Researcher: The target is a DUF3847 domain-containing protein from Bacillota.

Target sequence: MFEKIRIKNQIKKLKKEITLNERKRARSQAALIEAILQNTSPSDDDVDFFNYYTEQINNSREKISNLQSKIDKNKK

Starting binder: MSLVELAKKLARENASLIKNFLGVGKPKPISKKQMKVLHAVMQVMLKASPNVIPEDLKLEAEQFAKDEPITEDNVIEAVEKALAQ

Structure prediction before any mutation:
């Protein structure tokens, strides 16, 4: 029970981190979309931000998947 | 080859890159070379027909440009609304 509650709290924290990083990724994506719509050169910085936040989201999702597996397995 | 036929060919050849950028499926990084390819492909598609491009991206950008000057914060709001569903 207590370990399960601790793991669920960790998952909640990671979900909040994903929401924040999705917002930041969306900022970079929006700048790249605007460059397409206005036919202007895409910014290398915006590509770098887009990629960085994409990796942060994927890392957090992987951590959630691992924590969820611990709940399902009980314990090793 | 007509512009429409070229746009369709390019869309098929770059479908994975377009889907990745638009957030369909699990997101992956996009190289700077891939971004330049995406930009060029989307330009051909836009010139051939607006109906070839996902309407939700076009609608969100047009709505923000119409209502207020485009800034980093305004564009983020538009994209967040589109992603929140």
């Amino acid at each position: 029970m207590f370990e399960k509650i601790r793991i669920k709290n960790q998952i909640k924290k990671l979900k909040k981190e994903i929401t924040l990083n999705e917002r930041k990724r969306a900022r970079s994506q929006a700048a790249l979309i605007e460059a397409i719509l206005q036919n202007t050169s895409p910014s290398d910085d915006d590509v770098d931000f887009f990629n960085y936040y994409t990796e942060q989201i994927n890392n957090s999702r992987e951590k959630i998947s691992n924590l969820q597996s611990k709940i399902d397995k009980n314990k090793k | 080859m007509s512009l429409v036929e070229l746009a369709k060919k390019l869309a098929r050849e770059n479908a994975s890159l377009i889907k990745n950028f638009l957030g369909v499926g699990k997101p992956k990084p996009i190289s700077k070379k891939q971004m330049k390819v995406l930009h060029a492909v989307m330009q051909v598609m836009l010139k051939a027909s607006p109906n070839v491009i996902p309407e939700d991206l076009k609608l969100e950008a047009e709505q923000f440009a119409k209502d207020e000057p485009i800034t980093e914060d305004n564009v983020i709001e538009a994209v967040e609304k589109a992603l929140a569903q």

Modeller: All structures and binding effects here are computed, and would take experiments to confirm.

Researcher: What does Q43T do in the binder's second helix?

Modeller: Predicted affinity is far lower. Q43 hydrogen-bonds to the backbone of target I36 and rests against target N39, whereas the mutant has no reliable bound structure. Threonine, shorter and branched near the backbone, may lack the reach.

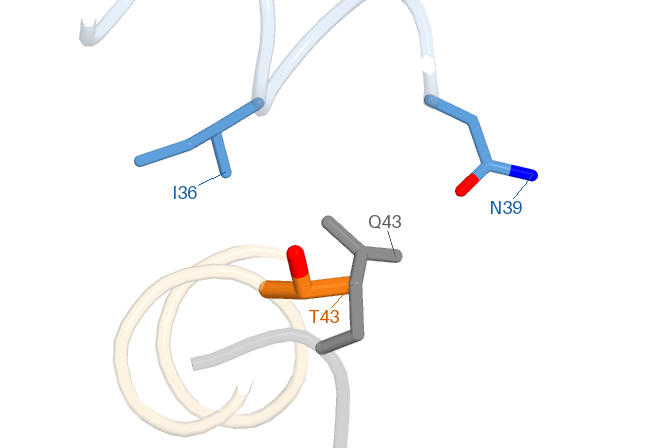
Q43T beside target I36 and N39, with the old side chain gray, the new one orange and target residues blue. Dashes in these pictures mark polar contacts in a single prediction; the discussion ignores those that don't recur across predictions.

Researcher: And K32R with H39L, in the same helix?

Modeller: The pair scores far below the starting design. Binder K32 lies against target D44 and V47 and forms a salt bridge with D48. Binder H39 touches target I36, N39 and P42 and hydrogen-bonds to the T40 backbone. Leucine's side chain cannot make that bond, but the mutant's placement is uncertain and neither mutation can be singled out.

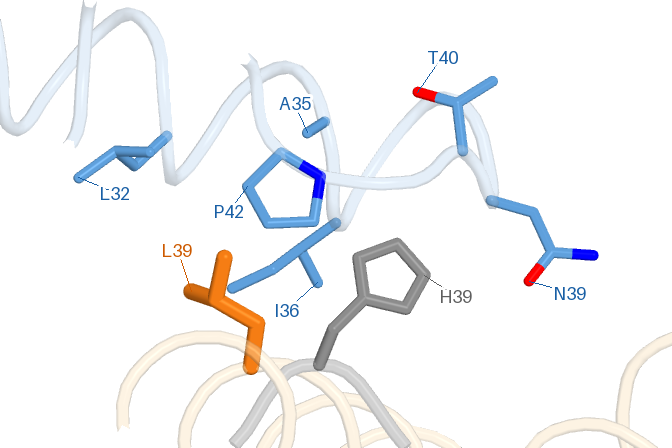
H39L near target I36, N39, T40 and P42.

Researcher: What about L57G in the binder's third helix?

Modeller: Predicted affinity is essentially unchanged. Neither residue keeps a steady contact with the target here, which may explain why the side chain is dispensable. The starting sequence remains the working design.

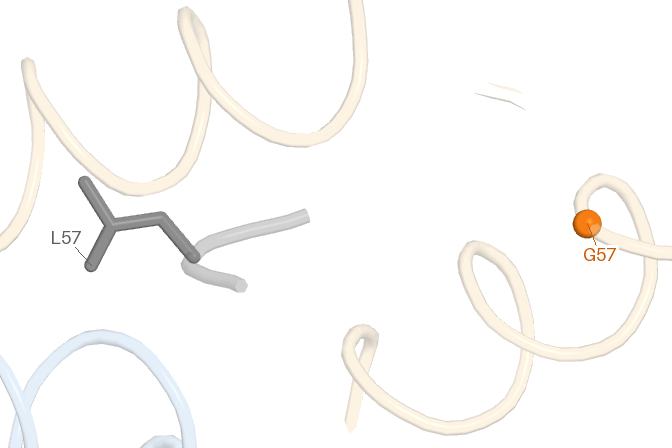
L57G, with the old binder laid onto the new pose and no target residue close enough to draw.

Researcher: Suppose the loop after the binder's first helix takes P27S and I30Q.

Modeller: The predicted effect is strongly negative. Originally, P27 and I30 lean on target T54 and F50 respectively, while their backbones hydrogen-bond to target N58 and N51. No dependable complex emerges for the mutant. Serine could loosen the loop, and polar glutamine could be a poor partner for an aromatic ring.

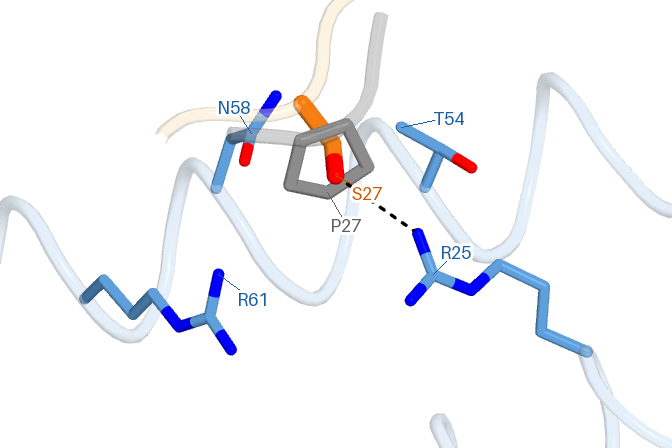
P27S with target R25, T54, N58 and R61.

Researcher: How does the binder fare with M35R and Q43T?

Modeller: It scores far below the working design and cannot be placed with confidence. M35, in the second helix, sits among target L32, I36, P42 and V47, a nonpolar patch that seems ill-suited to charged arginine. However, Q43T alone already causes a large predicted loss, so arginine's own effect is unknown.

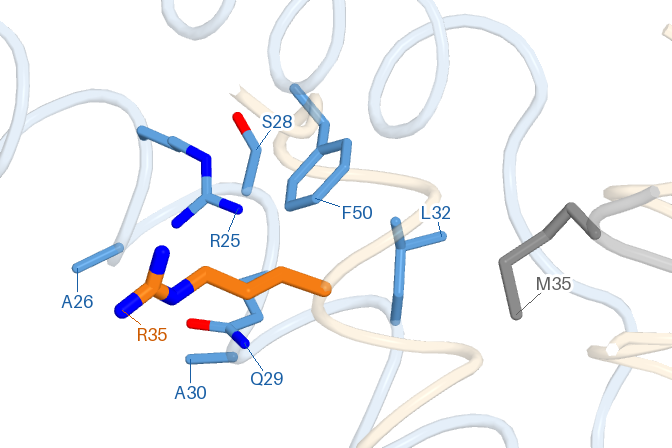
M35R, with the mutant laid onto the earlier design's pose, near target Q29, L32 and F50.

Researcher: What happens with N20E and F21V in the binder's first helix?

Modeller: Together they are expected to hurt greatly. N20 only grazes target R25, but F21 nestles against target Q29, L32, I33 and F50, with a backbone hydrogen bond to Q29. Losing the ring is a plausible cause, though the mutant's contacts are unresolved and the new charge could also matter.

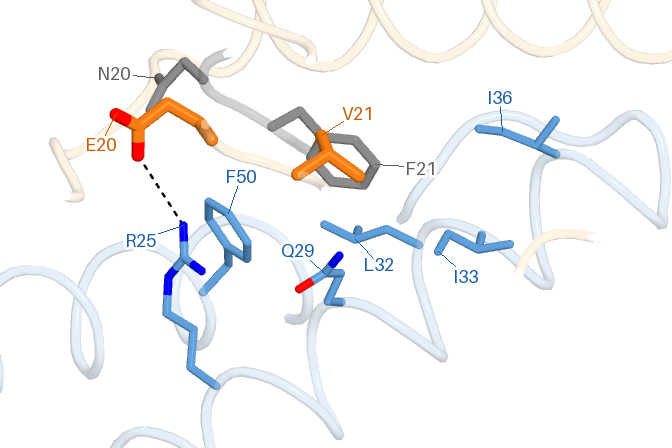
F21V and N20E beside target R25, Q29, L32, I33 and F50.

Researcher: And F21G combined with L57A?

Modeller: Predicted affinity is much lower, with no trustworthy binding arrangement. Since binder position 57 tolerates even glycine, suspicion falls on F21G, which removes the ring from target L32, I33 and F50 and may also destabilize the binder's helix.

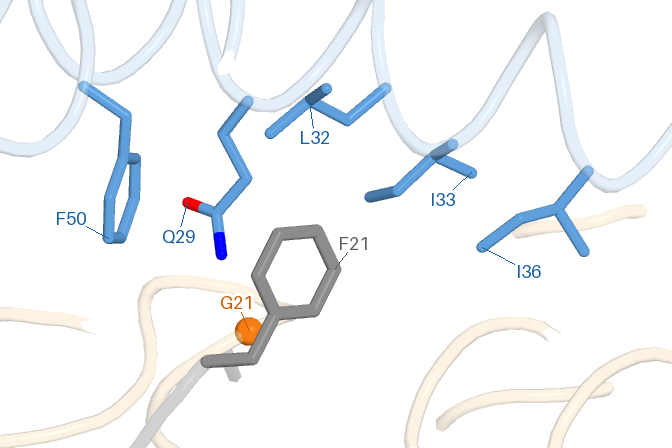
F21G facing target Q29, L32, I33 and F50.

Researcher: What does H39F do in the binder's second helix?

Modeller: Predicted affinity is far higher, and this becomes the working design. Phenylalanine gives up histidine's hydrogen bond but contacts target L32, A35, I36, T40, S41 and P42. A larger, nonpolar ring seems to suit this junction of helix and loop. The binder also shifts: its M35 trades target I36 for F50, its K36 meets target P42, and its Q43 settles against target I36.

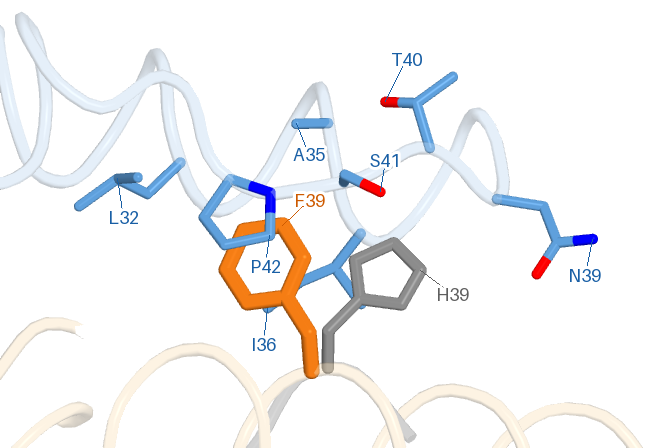
H39F among target L32, A35, I36, T40, S41 and P42.

Researcher: From there, what about K32R and F39W?

Modeller: That mutant scores far below the working design. Its bound structure is too uncertain to show whether arginine keeps the salt bridge to target D48. Tryptophan may be too bulky for phenylalanine's place between target I36 and P42, but this pair does not separate the two effects.

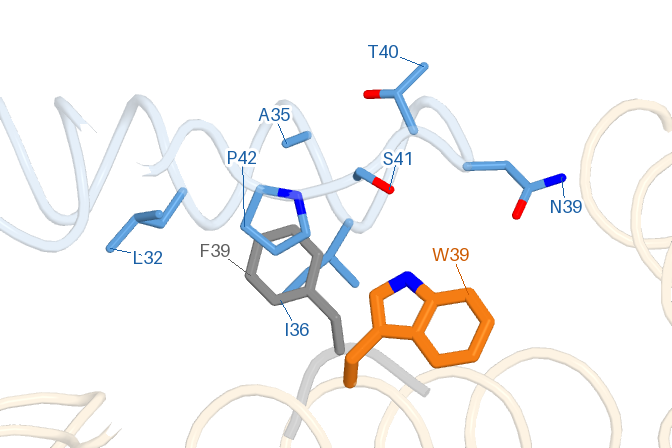
F39W near target L32, A35, I36 and P42.

Researcher: How about shortening binder Q43 with Q43N?

Modeller: The predicted effect is negative. In the working design, Q43 contacts target I36 and N39 and now hydrogen-bonds to the T40 backbone. Asparagine loses that bond and only brushes I36 and N39, although binder I53 gains contact with target L37. As with threonine, reach appears to be the problem.

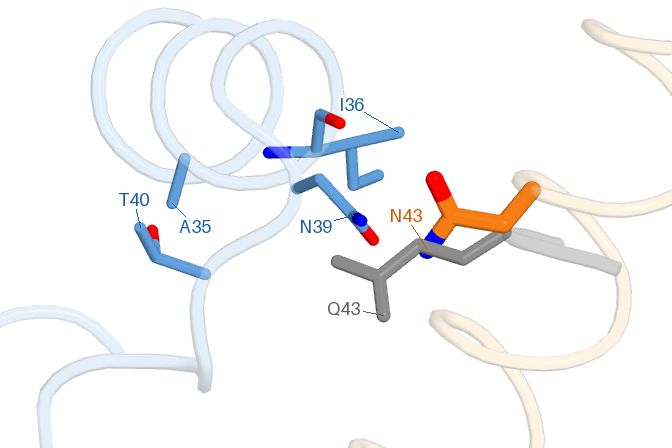
Q43N beside target A35, I36, N39 and T40.

Researcher: And I30N alone, in the binder's loop?

Modeller: It is expected to hurt badly. Isoleucine sits against target F50 while its backbone bonds to N51, and with asparagine no convincing complex forms. This suggests that a polar amide is unwelcome here, consistent with the earlier pair containing I30Q.

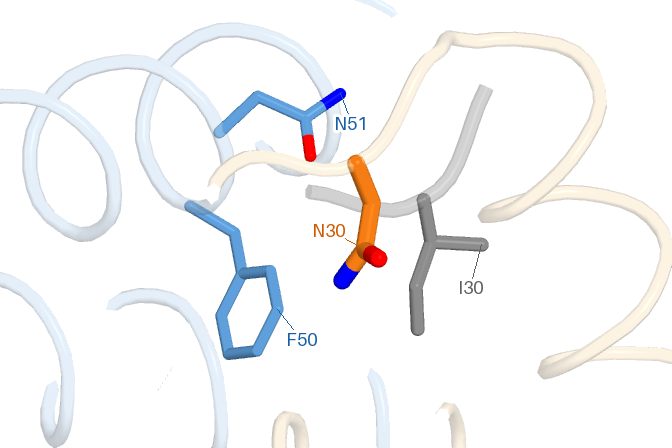
I30N next to target F50 and N51.

Researcher: What do M35L and P50G do together?

Modeller: Predicted affinity is far lower, and the binder's position becomes uncertain. Binder M35 fits against target L32, P42, V47 and F50, where branched leucine might fit less well than flexible methionine. Binder P50 has no lasting target contact, but glycine could slacken its loop. Either or both could be responsible.

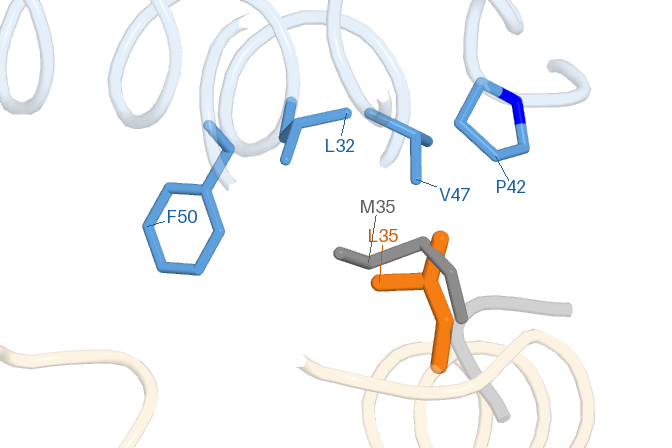
M35L among target L32, P42, V47 and F50.

Researcher: What if K32R is paired with D56L, in the binder's third helix?

Modeller: The predicted effect is strongly positive, and both join the working design. R32 keeps lysine's contacts and forms salt bridges with both target D44 and D48, as its broad charged group allows. Position 56 has no steady target contact before or after. Elsewhere, binder I53 gains target I33 and L37, the binder's G25 backbone bonds to target R61, and binder Q43 loses target I36.

The added salt bridge is an appealing explanation, but neither mutation is isolated. The earlier losses with K32R may therefore reflect its partners, H39L and F39W.

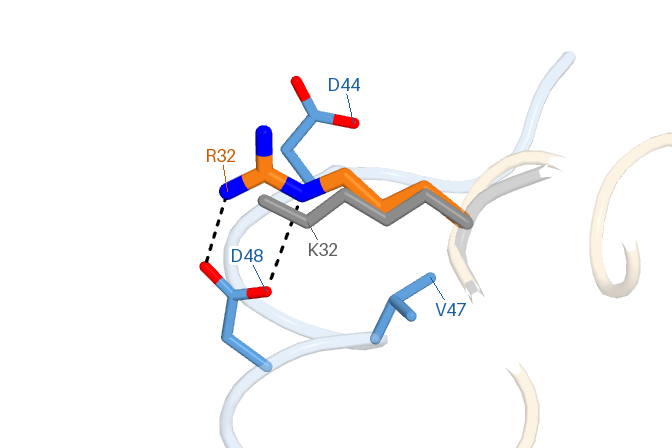
K32R with target D44, V47 and D48.

Researcher: How do E60K and E72D fare, in the binder's third and fourth helices?

Modeller: They score below the working design. Position 60 hydrogen-bonds to target Q29 either way, and position 72 has no steady contact. Backbone bonds from binder N20 and F21 to target R25 give way to bonds from binder L22 to target Q29 and binder G23 to target R25. Binder I30 also loses target F50. Lysine might repel target R25, but the contacts offer no clear explanation.

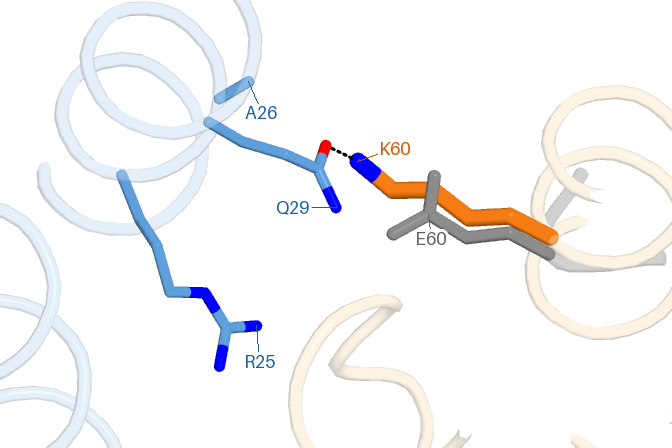
E60K near target R25, A26 and Q29.

Researcher: What does F21V do by itself?

Modeller: Predicted affinity is much lower. Valine preserves the backbone bonds to target R25 and Q29 and still touches F50, but no longer packs against Q29, L32 or I33. Binder R32 and M35 also lose some packing, while binder P27 gains some. The large ring apparently supplies coverage that backbone bonds cannot replace.

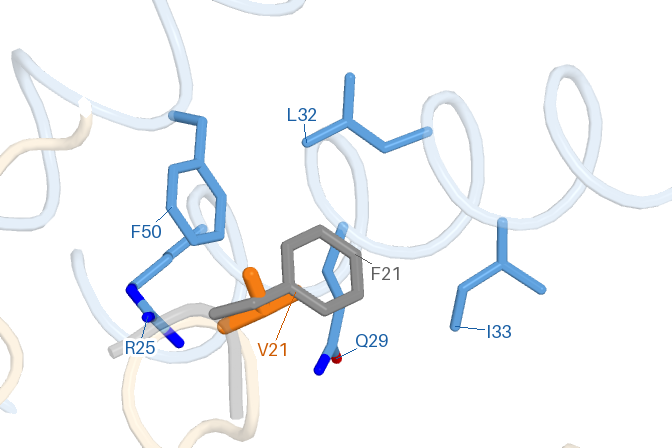
F21V with target R25, Q29, L32, I33 and F50.

Researcher: And I30L in the binder's loop?

Modeller: It scores about level with the working design, which keeps I30. Leucine retains the backbone bond to target N51 but loses contact with F50, and binder R32 loses target V47. Set beside I30N, this suggests that nonpolar character matters more than that particular F50 contact.

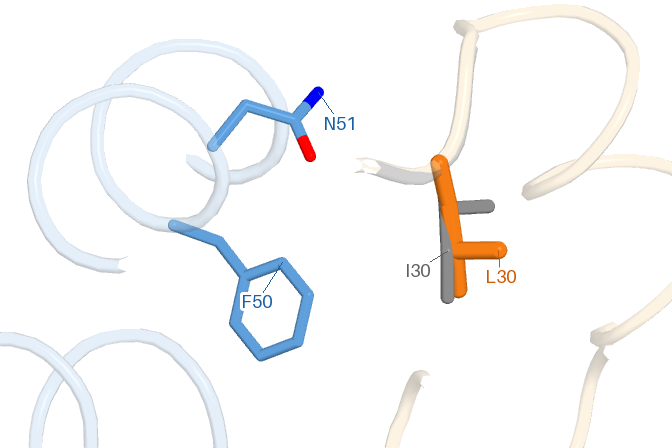
I30L beside target F50 and N51.

Researcher: Which design is best overall?

Modeller: The one carrying K32R, H39F and D56L, whose predicted affinity is far higher than the starting binder's and whose interface is confidently modelled.

Final sequence: MSLVELAKKLARENASLIKNFLGVGKPKPISRKQMKVLFAVMQVMLKASPNVIPELLKLEAEQFAKDEPITEDNVIEAVEKALAQ

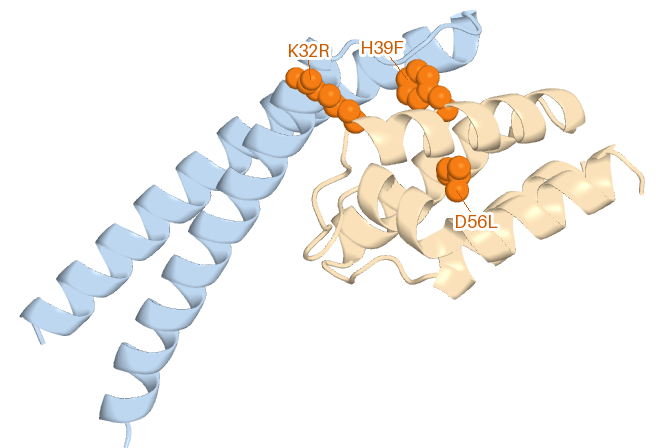
The final complex, with the target pale blue, the binder pale orange and side chains that differ from the start as orange spheres.

Researcher: So what does this target want from a binder?

Modeller: The predictions favor phenylalanine at binder position 21, against target L32, I33 and F50, and at 39, against target L32, A35, I36 and the adjoining loop. Binder M35 covers nonpolar surface between them, and position 30 does well with isoleucine or leucine. Around this core, they favor glutamine at binder 43, long enough to reach the target backbone, and arginine at 32 facing target D44 and D48, though that gain appears only alongside binder L56. The binder's loop adds backbone bonds to target N51, N58 and R61.

They argue against shrinking binder F21 or Q43 and against a polar amide at 30. Leucine or tryptophan at 39, replacements for M35 or the loop prolines at 27 and 50, and lysine at 60 also look risky, but that evidence comes only from paired mutations.